User: The target is a bacterial endonuclease: MFYVYVLESTQFNKRYIGLSSTPNKRLAEHNQGKTKSTKAFRPWELVYQEVFQDRATARQREKYFKSGAGREYLNKILNDND

The starting nanobody is: QVQLQESGGGLVQPGGSLRLSCIASGRTSGIYSMGWFRQVPGKERTFVSGIKWRSGNTYYVNSVKGRFTISRDRAKNTVYLQMNSLKPEDTAVYYCAALDRYSPDVYWGQGTQVTVSS

This is the structural model for those sequences.
């Protein structure tokens, strides 16, 4: 199983889009400061995910969420007025 | 695509006040959050305060609550940080940051030095 997951920093609202078989392990790693690019924006929370049986389909969905249209979609489903 | 310019840093005595400003220019229509981070030499850049651009919701690291106030002027594309009751441990380079809905990247300013010293 492959998860496309969305993290959001609780104090600055930065989003992070990832692809993993173990999204909760990745969340814990980000909050432990193991990733230089996300350390400054801690703490992170998992706000959304989608599950896929194959990695290629998950990869396409990840690319969509990283696009402008995907960000607007996430804004709508997460009830984000900004 | 977004450029940030900070101002208002300087040298101040403990207990003093400073007001930082950060003007956003360029393609600013996608900005949804702005804020301030700070960095001490040899240490990581850390969150200080943030504001959601349209709603005005504010966020603070615990160590500055009650002393710092973030605000914005949407017409001027400017975010402010009013820093009161400054302490020596507030000494750092302060960076303005902006989040844009069309880019995964954080936009950073060049930083402004704040020094709190007797």
């Amino acid at each position: 199983m492959f998860y496309v997951y969305v993290l959001e920093s609780t104090q600055f609202n930065k989003r992070y889009i990832g692809l993993s078989s173990t999204p909760n392990k990745r969340l814990a790693e980000h909050n432990q400061g193991k990733t230089k690019s996300t350390k400054a924006f801690r703490p992170w929370e998992l706000v959304y995910q989608e599950v896929f049986q194959d990695r290629a389909t998950a990869r396409q969905r990840e690319k969509y969420f990283k696009s402008g249209a995907g960000r607007e979609y996430l804004n709508k489903i997460l009830n984000d007025n900004d | 695509q977004v450029q940030l310019q900070e101002s208002g840093g300087g040298l101040v005595q403990p207990g003093g006040s400073l007001r930082l400003s950060c003007i956003a220019s360029g393609r600013t229509s996608g900005i949804y959050s702005m804020g301030w981070f700070r960095q001490v030499p040899g240490k990581e850049r850390t969150f200080v305060s943030g504001i959601k651009w349209r709603s005005g919701n504010t966020y603070y690291v615990n160590s500055v609550k009650g002393r710092f106030t973030i605000s914005r002027d949407r017409a001027k594309n400017t975010v402010y940080l009013q820093m009161n009751s400054l302490k020596p441990e507030d000494t750092a380079v302060y960076y303005c940051a902006a989040l844009d809905r069309y880019s995964p990247d954080v936009y950073w300013g060049q930083g402004t030095q704040v020094t709190v010293s007797s």

How does it sit?

Model: Every structure and outcome here is a computer prediction, with nothing measured. Numbering is sequential along each chain, not by an antibody scheme.

The binder's Phe37, Phe47, Ala97 and Leu99 surround target Phe12, while its Val106 and Trp108 cover target Phe41. CDR2 meets the target's terminal Asp82, and CDR3 reaches target Lys14, Arg71 and Glu72.

User: What does A97M/R101Q do?

Model: It is predicted to weaken binding, and no reliable pose emerges. Methionine may crowd target Phe12, while glutamine cannot keep binder Arg101's salt bridge to target Glu72. The starting design remains the current lead.

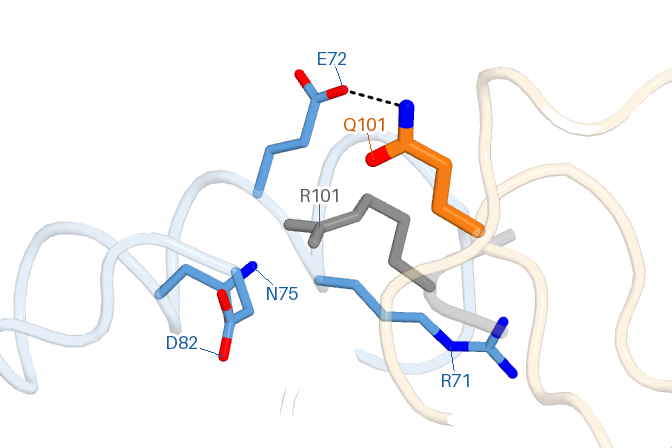
R101Q near target Arg71, Glu72 and Asp82, with the old side chain gray, the new orange and target residues blue. Throughout, dashed lines are the polar contacts of just the one model drawn; the description keeps to bonds found in a majority of the models.

User: And Y102I/P104Q?

Model: This pair is expected to enhance affinity and becomes the current lead. Binder Gln104 keeps proline's backbone hydrogen bond to target Lys14, and also packs against target Arg15 and bonds to its backbone. Ile102, like the tyrosine, only grazes the target, so glutamine is the likelier contributor, though neither is tested alone.

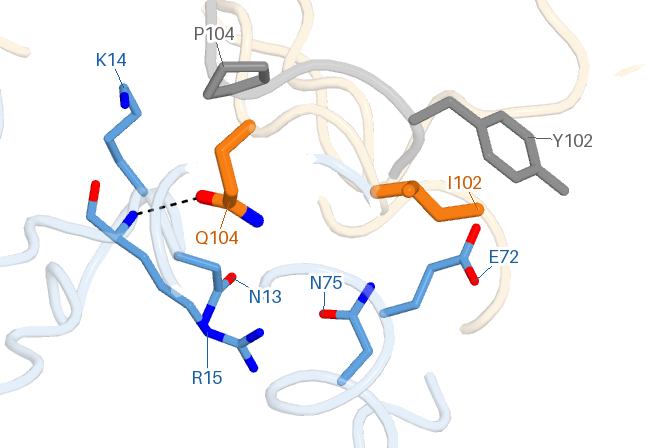
P104Q and Y102I near target Lys14, Arg15 and Glu72.

User: What about S55G/R101L?

Model: Binding is predicted to weaken, with the pose uncertain. In the current lead, binder Ser55 hydrogen-bonds to target Asp82 and binder Arg101 pairs with target Asp80. Glycine and leucine remove the hydroxyl and charge that suit these acids.

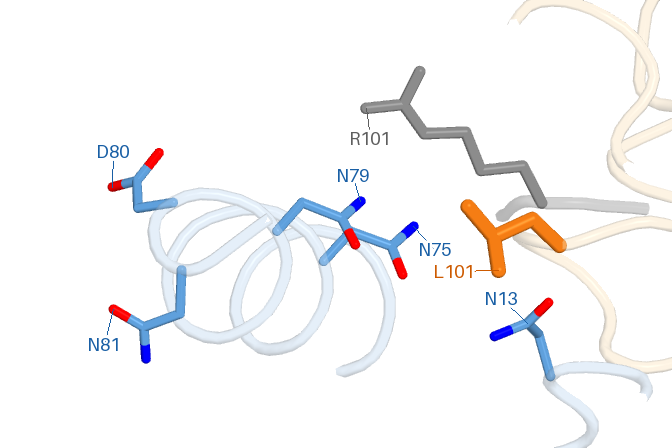
R101L near target Asn75 and Asp80.

User: How does G35S/V106K fare?

Model: It is expected to reduce affinity sharply, leaving no dependable pose. Binder Val106 lies against target Phe12, Lys14 and Phe41, probably a poor place for a positive charge. Serine also adds bulk where binder Gly35 skims Phe12.

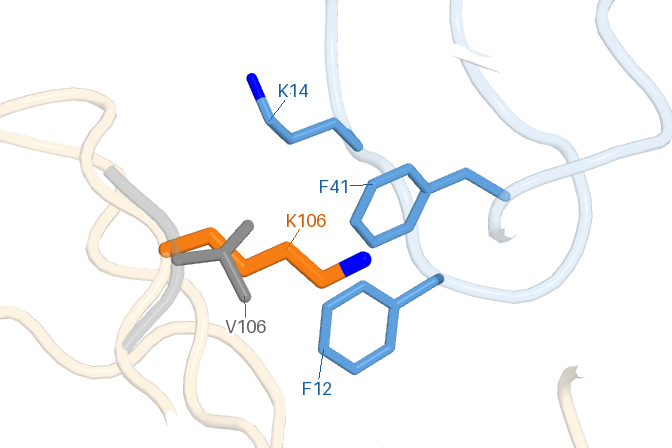
V106K beside target Phe12, Lys14 and Phe41.

User: What happens with K52R/Q104P?

Model: Much weaker binding is predicted, without a settled pose. Restoring proline removes the side chain that engages target Arg15. Binder Lys52 only brushes target Asn13 and Asp82, so its contacts say little about arginine's effect.

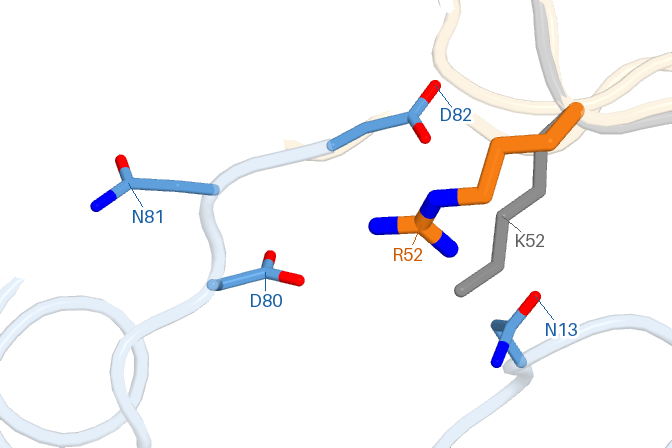
K52R near target Asn13 and Asp82.

User: And S33N/G50R?

Model: These mutations are predicted to strengthen binding greatly, giving a new current lead. Binder Asn33 keeps serine's hydrogen bond to the backbone of target Phe12 and adds packing on that residue. Arg50, where glycine made no lasting contact, also packs on Phe12 and hydrogen-bonds to target Asn13. Together they plausibly enclose the ring better. Binder Glu44 meanwhile switches its salt bridge from target Lys39 to Arg42.

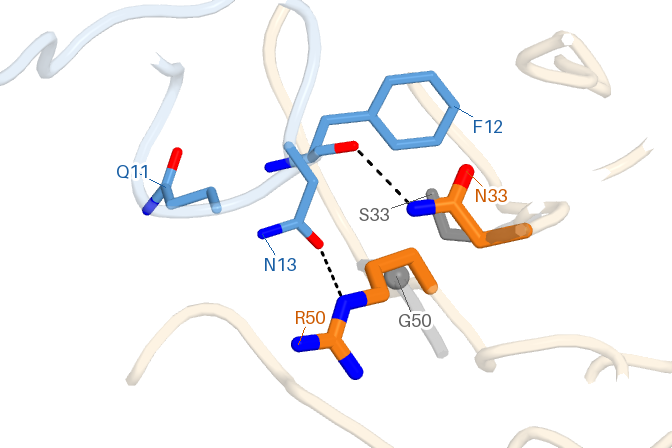
S33N and G50R around target Phe12 and Asn13.

User: What does S55E/S103G give?

Model: It is expected to reduce affinity. Binder Glu55 loses serine's hydrogen bonds to target Asp82, perhaps through charge repulsion, and binder Tyr32 releases target Asp80. Gly103 keeps the backbone bond to target Arg71.

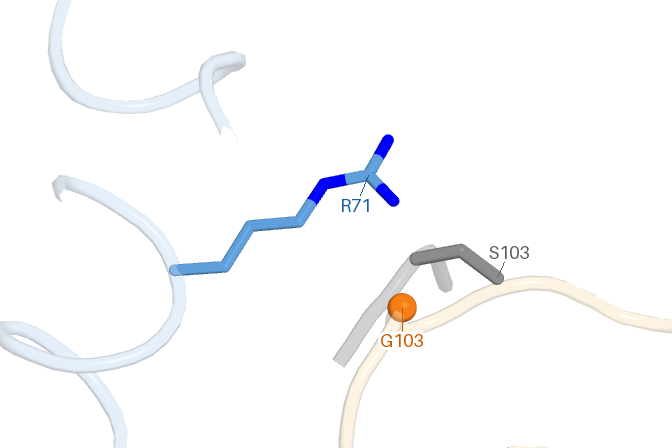
S103G beside target Arg71.

User: How about A97L/L99F?

Model: Predicted binding weakens markedly, and the model cannot place the binder reliably. Binder Ala97 and Leu99 already touch target Phe12, so enlarging both may overfill the space around it.

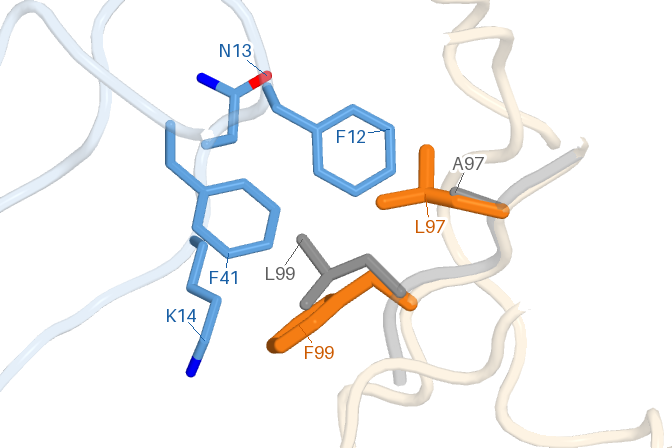
A97L and L99F near target Phe12, Lys14 and Phe41.

User: And N33A/Y59P?

Model: A large reduction in affinity is expected. Binder Ala33 loses both the hydrogen bond and the packing with target Phe12. Pro59 hardly reaches target Gln11, which tyrosine rested against.

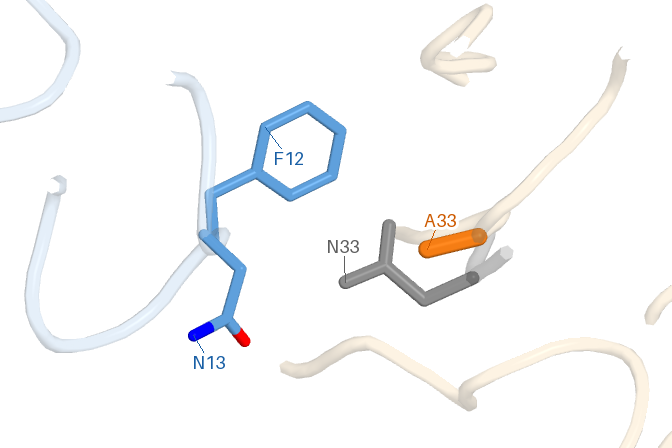
N33A near target Phe12 and Asn13.

User: What about Y32L/Y59E?

Model: This trial is predicted to weaken binding considerably. Binder Tyr32 packs on target Asn13, Asp80 and Asp82 and hydrogen-bonds to Asp80, whereas leucine lacks the hydroxyl and just skims them. Glu59 makes little contact with target Gln11, and binder Asn33 stops packing on target Phe12.

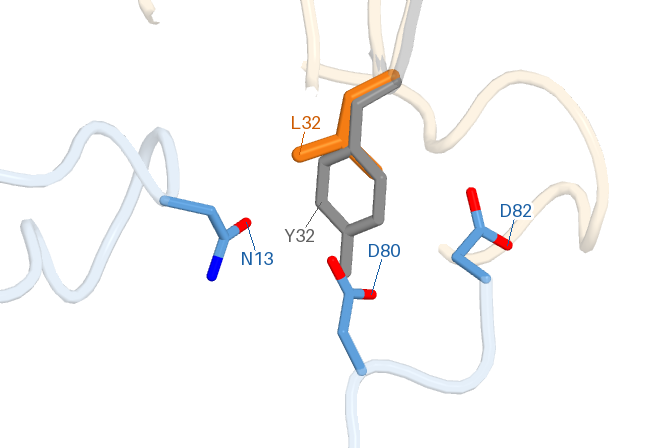
Y32L near target Asn13, Asp80 and Asp82.

User: How does G35V/S55N do?

Model: Affinity is expected to fall steeply, with no trustworthy pose. Valine may not fit where binder Gly35 borders target Phe12, and asparagine may not reproduce serine's bonding to target Asp82.

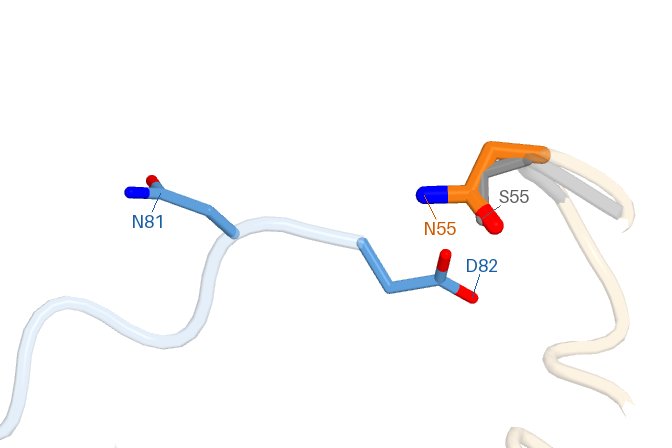
S55N near target Asn81 and Asp82.

User: And S55T/Y59W?

Model: It is predicted to weaken binding. Binder Thr55 touches target Asp82 but, despite its hydroxyl, loses the hydrogen bonds. Trp59 still packs on target Gln11, while binder Arg50 shifts its bond from target Asn13 to the Gln11 backbone.

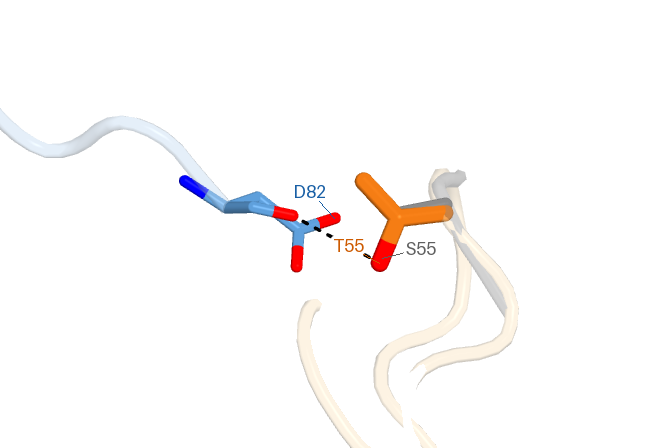
S55T beside target Asp82.

User: What comes of N33Y/K52R?

Model: Greatly reduced affinity is expected, and the pose is unresolved. Tyrosine may be too large for binder Asn33's place against target Phe12. Arginine replaces a lysine now packed on target Asp82, though its separate effect is unknown.

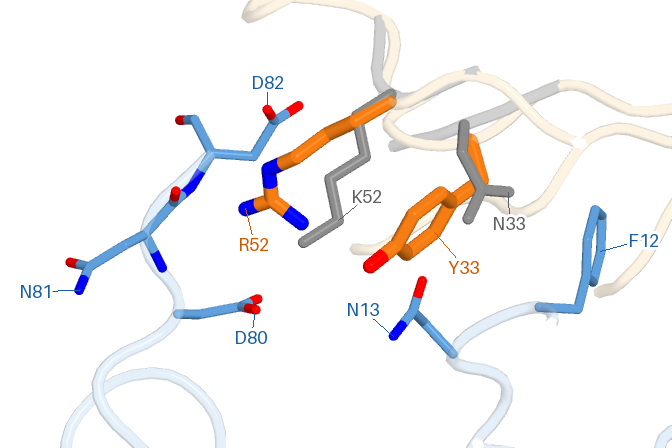
N33Y and K52R near target Phe12, Asn13 and Asp82.

User: And N33F/R50Y?

Model: The prediction is far weaker binding, with no clear placement. Two rings could crowd target Phe12, and they replace the binder side chains that hydrogen-bond to its backbone and to target Asn13.

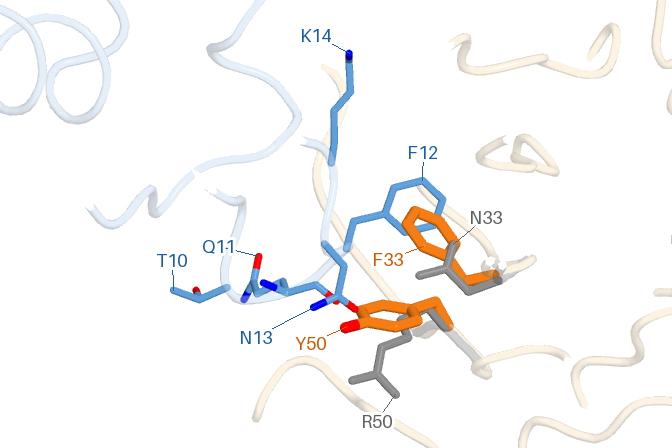
N33F and R50Y around target Phe12 and Asn13.

User: What about N33D/Q104R?

Model: These are expected to reduce affinity substantially, again without a reliable pose. Aspartate keeps binder Asn33's size but lacks its hydrogen-donating amide. Binder Arg104 would bring a positive charge near target Lys14 and Arg15. Either could be responsible.

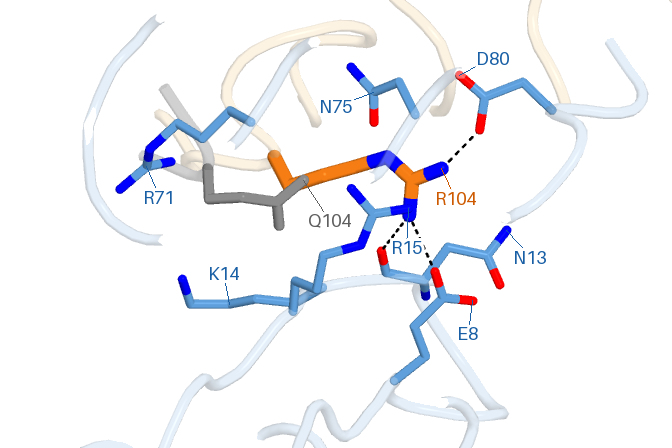
Q104R near target Lys14, Arg15 and Arg71.

User: How does A98G/I102P fare?

Model: Binding is predicted to weaken severely, and the pose is in doubt. Binder Ala98 and Ile102 scarcely meet the target, so contacts do not explain this. Glycine's flexibility or proline's constraint might reshape CDR3.

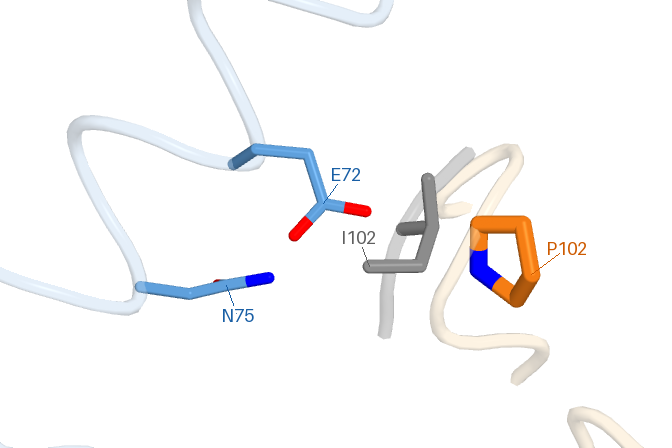
I102P near target Glu72 and Asn75.

User: And Y32E/Y59E?

Model: This pair is expected to reduce affinity. Binder Glu32 loses tyrosine's contacts with target Asp80 and Asp82, while Glu59 still packs on target Gln11. The predicted loss is smaller than with Y32L/Y59E, so charge repulsion is unlikely to be the whole explanation. Both lose tyrosine's reach and hydroxyl.

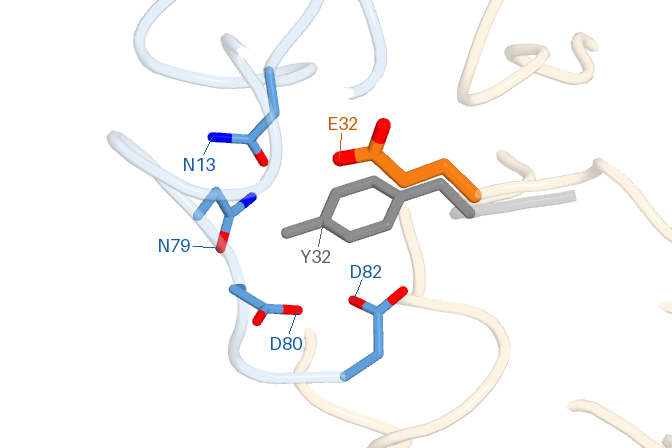
Y32E near target Asn13, Asp80 and Asp82.

User: What does S55T/Y59F do?

Model: Weaker binding is predicted. Binder Phe59 preserves packing on target Gln11, but Thr55 only grazes target Asp82, and binder Arg54 loses its backbone bond there. Both threonine variants give up serine's hydrogen bonds, suggesting a shared cause.

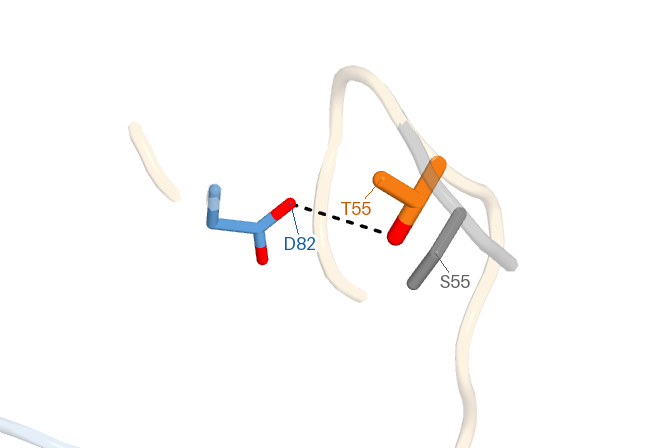
S55T beside target Asp82.

User: And I102Y/S103Q?

Model: It is expected to enhance affinity and becomes the current lead. The restored binder Tyr102 now packs on target Arg71 and Glu72 and hydrogen-bonds to Glu72. Gln103 trades serine's backbone bond to Arg71 for bonds to the target Asn13 backbone and to Arg15, taking over from binder Gln104 at Arg15. Binder Asp100 and Arg101 gain salt bridges to Arg71 and Glu72, respectively. Tyrosine did little here in the starting design, so its contacts probably depend on the surrounding loop.

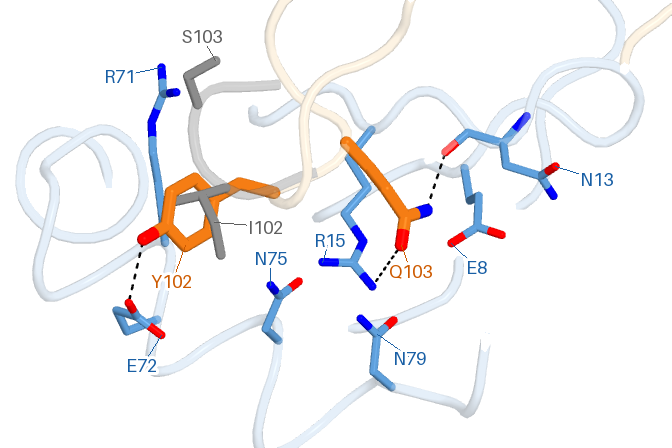
S103Q and I102Y near target Asn13, Arg15, Arg71 and Glu72.

User: Which design is best overall?

Model: The one carrying S33N/G50R/S103Q/P104Q, which has a confidently modelled interface and is predicted to bind much more strongly than the start: QVQLQESGGGLVQPGGSLRLSCIASGRTSGIYNMGWFRQVPGKERTFVSRIKWRSGNTYYVNSVKGRFTISRDRAKNTVYLQMNSLKPEDTAVYYCAALDRYQQDVYWGQGTQVTVSS

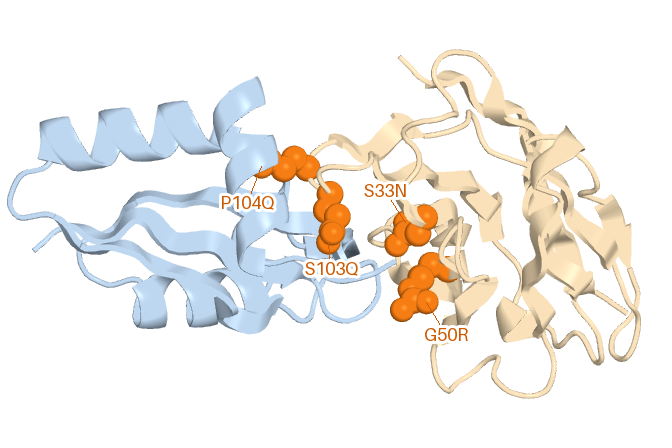
The final complex, with the target pale blue, the binder pale orange and side chains differing from the start as orange spheres.

User: What does this target want from a binder?

Model: The predictions favor a close fit around target Phe12 and Phe41, built from binder Phe37, Phe47, Ala97, Leu99, Val106 and Trp108. At its rim, binder Asn33 and Arg50 combine packing with hydrogen bonds, and Tyr59 rests on target Gln11.

For the target's acidic tail, they favor binder Tyr32 reaching Asp80 and a small Ser55 bonding to Asp82. In CDR3, they favor glutamines at 103 and 104 along target residues 13 to 17, with Gln104 also bonding to target Phe65's backbone and Arg71. Complementary charges complete the interface: binder Asp100 and Asp105 for target Arg71, and Arg101, supported by Tyr102, for target Glu72.

They disfavor extra bulk at binder positions 35, 97 and 99, aromatic rings at 33, positive charge at 104 or 106, proline at 102, and replacing Tyr32, Ser55 or Arg101. Since every trial changes two residues, these single-position preferences remain inferences.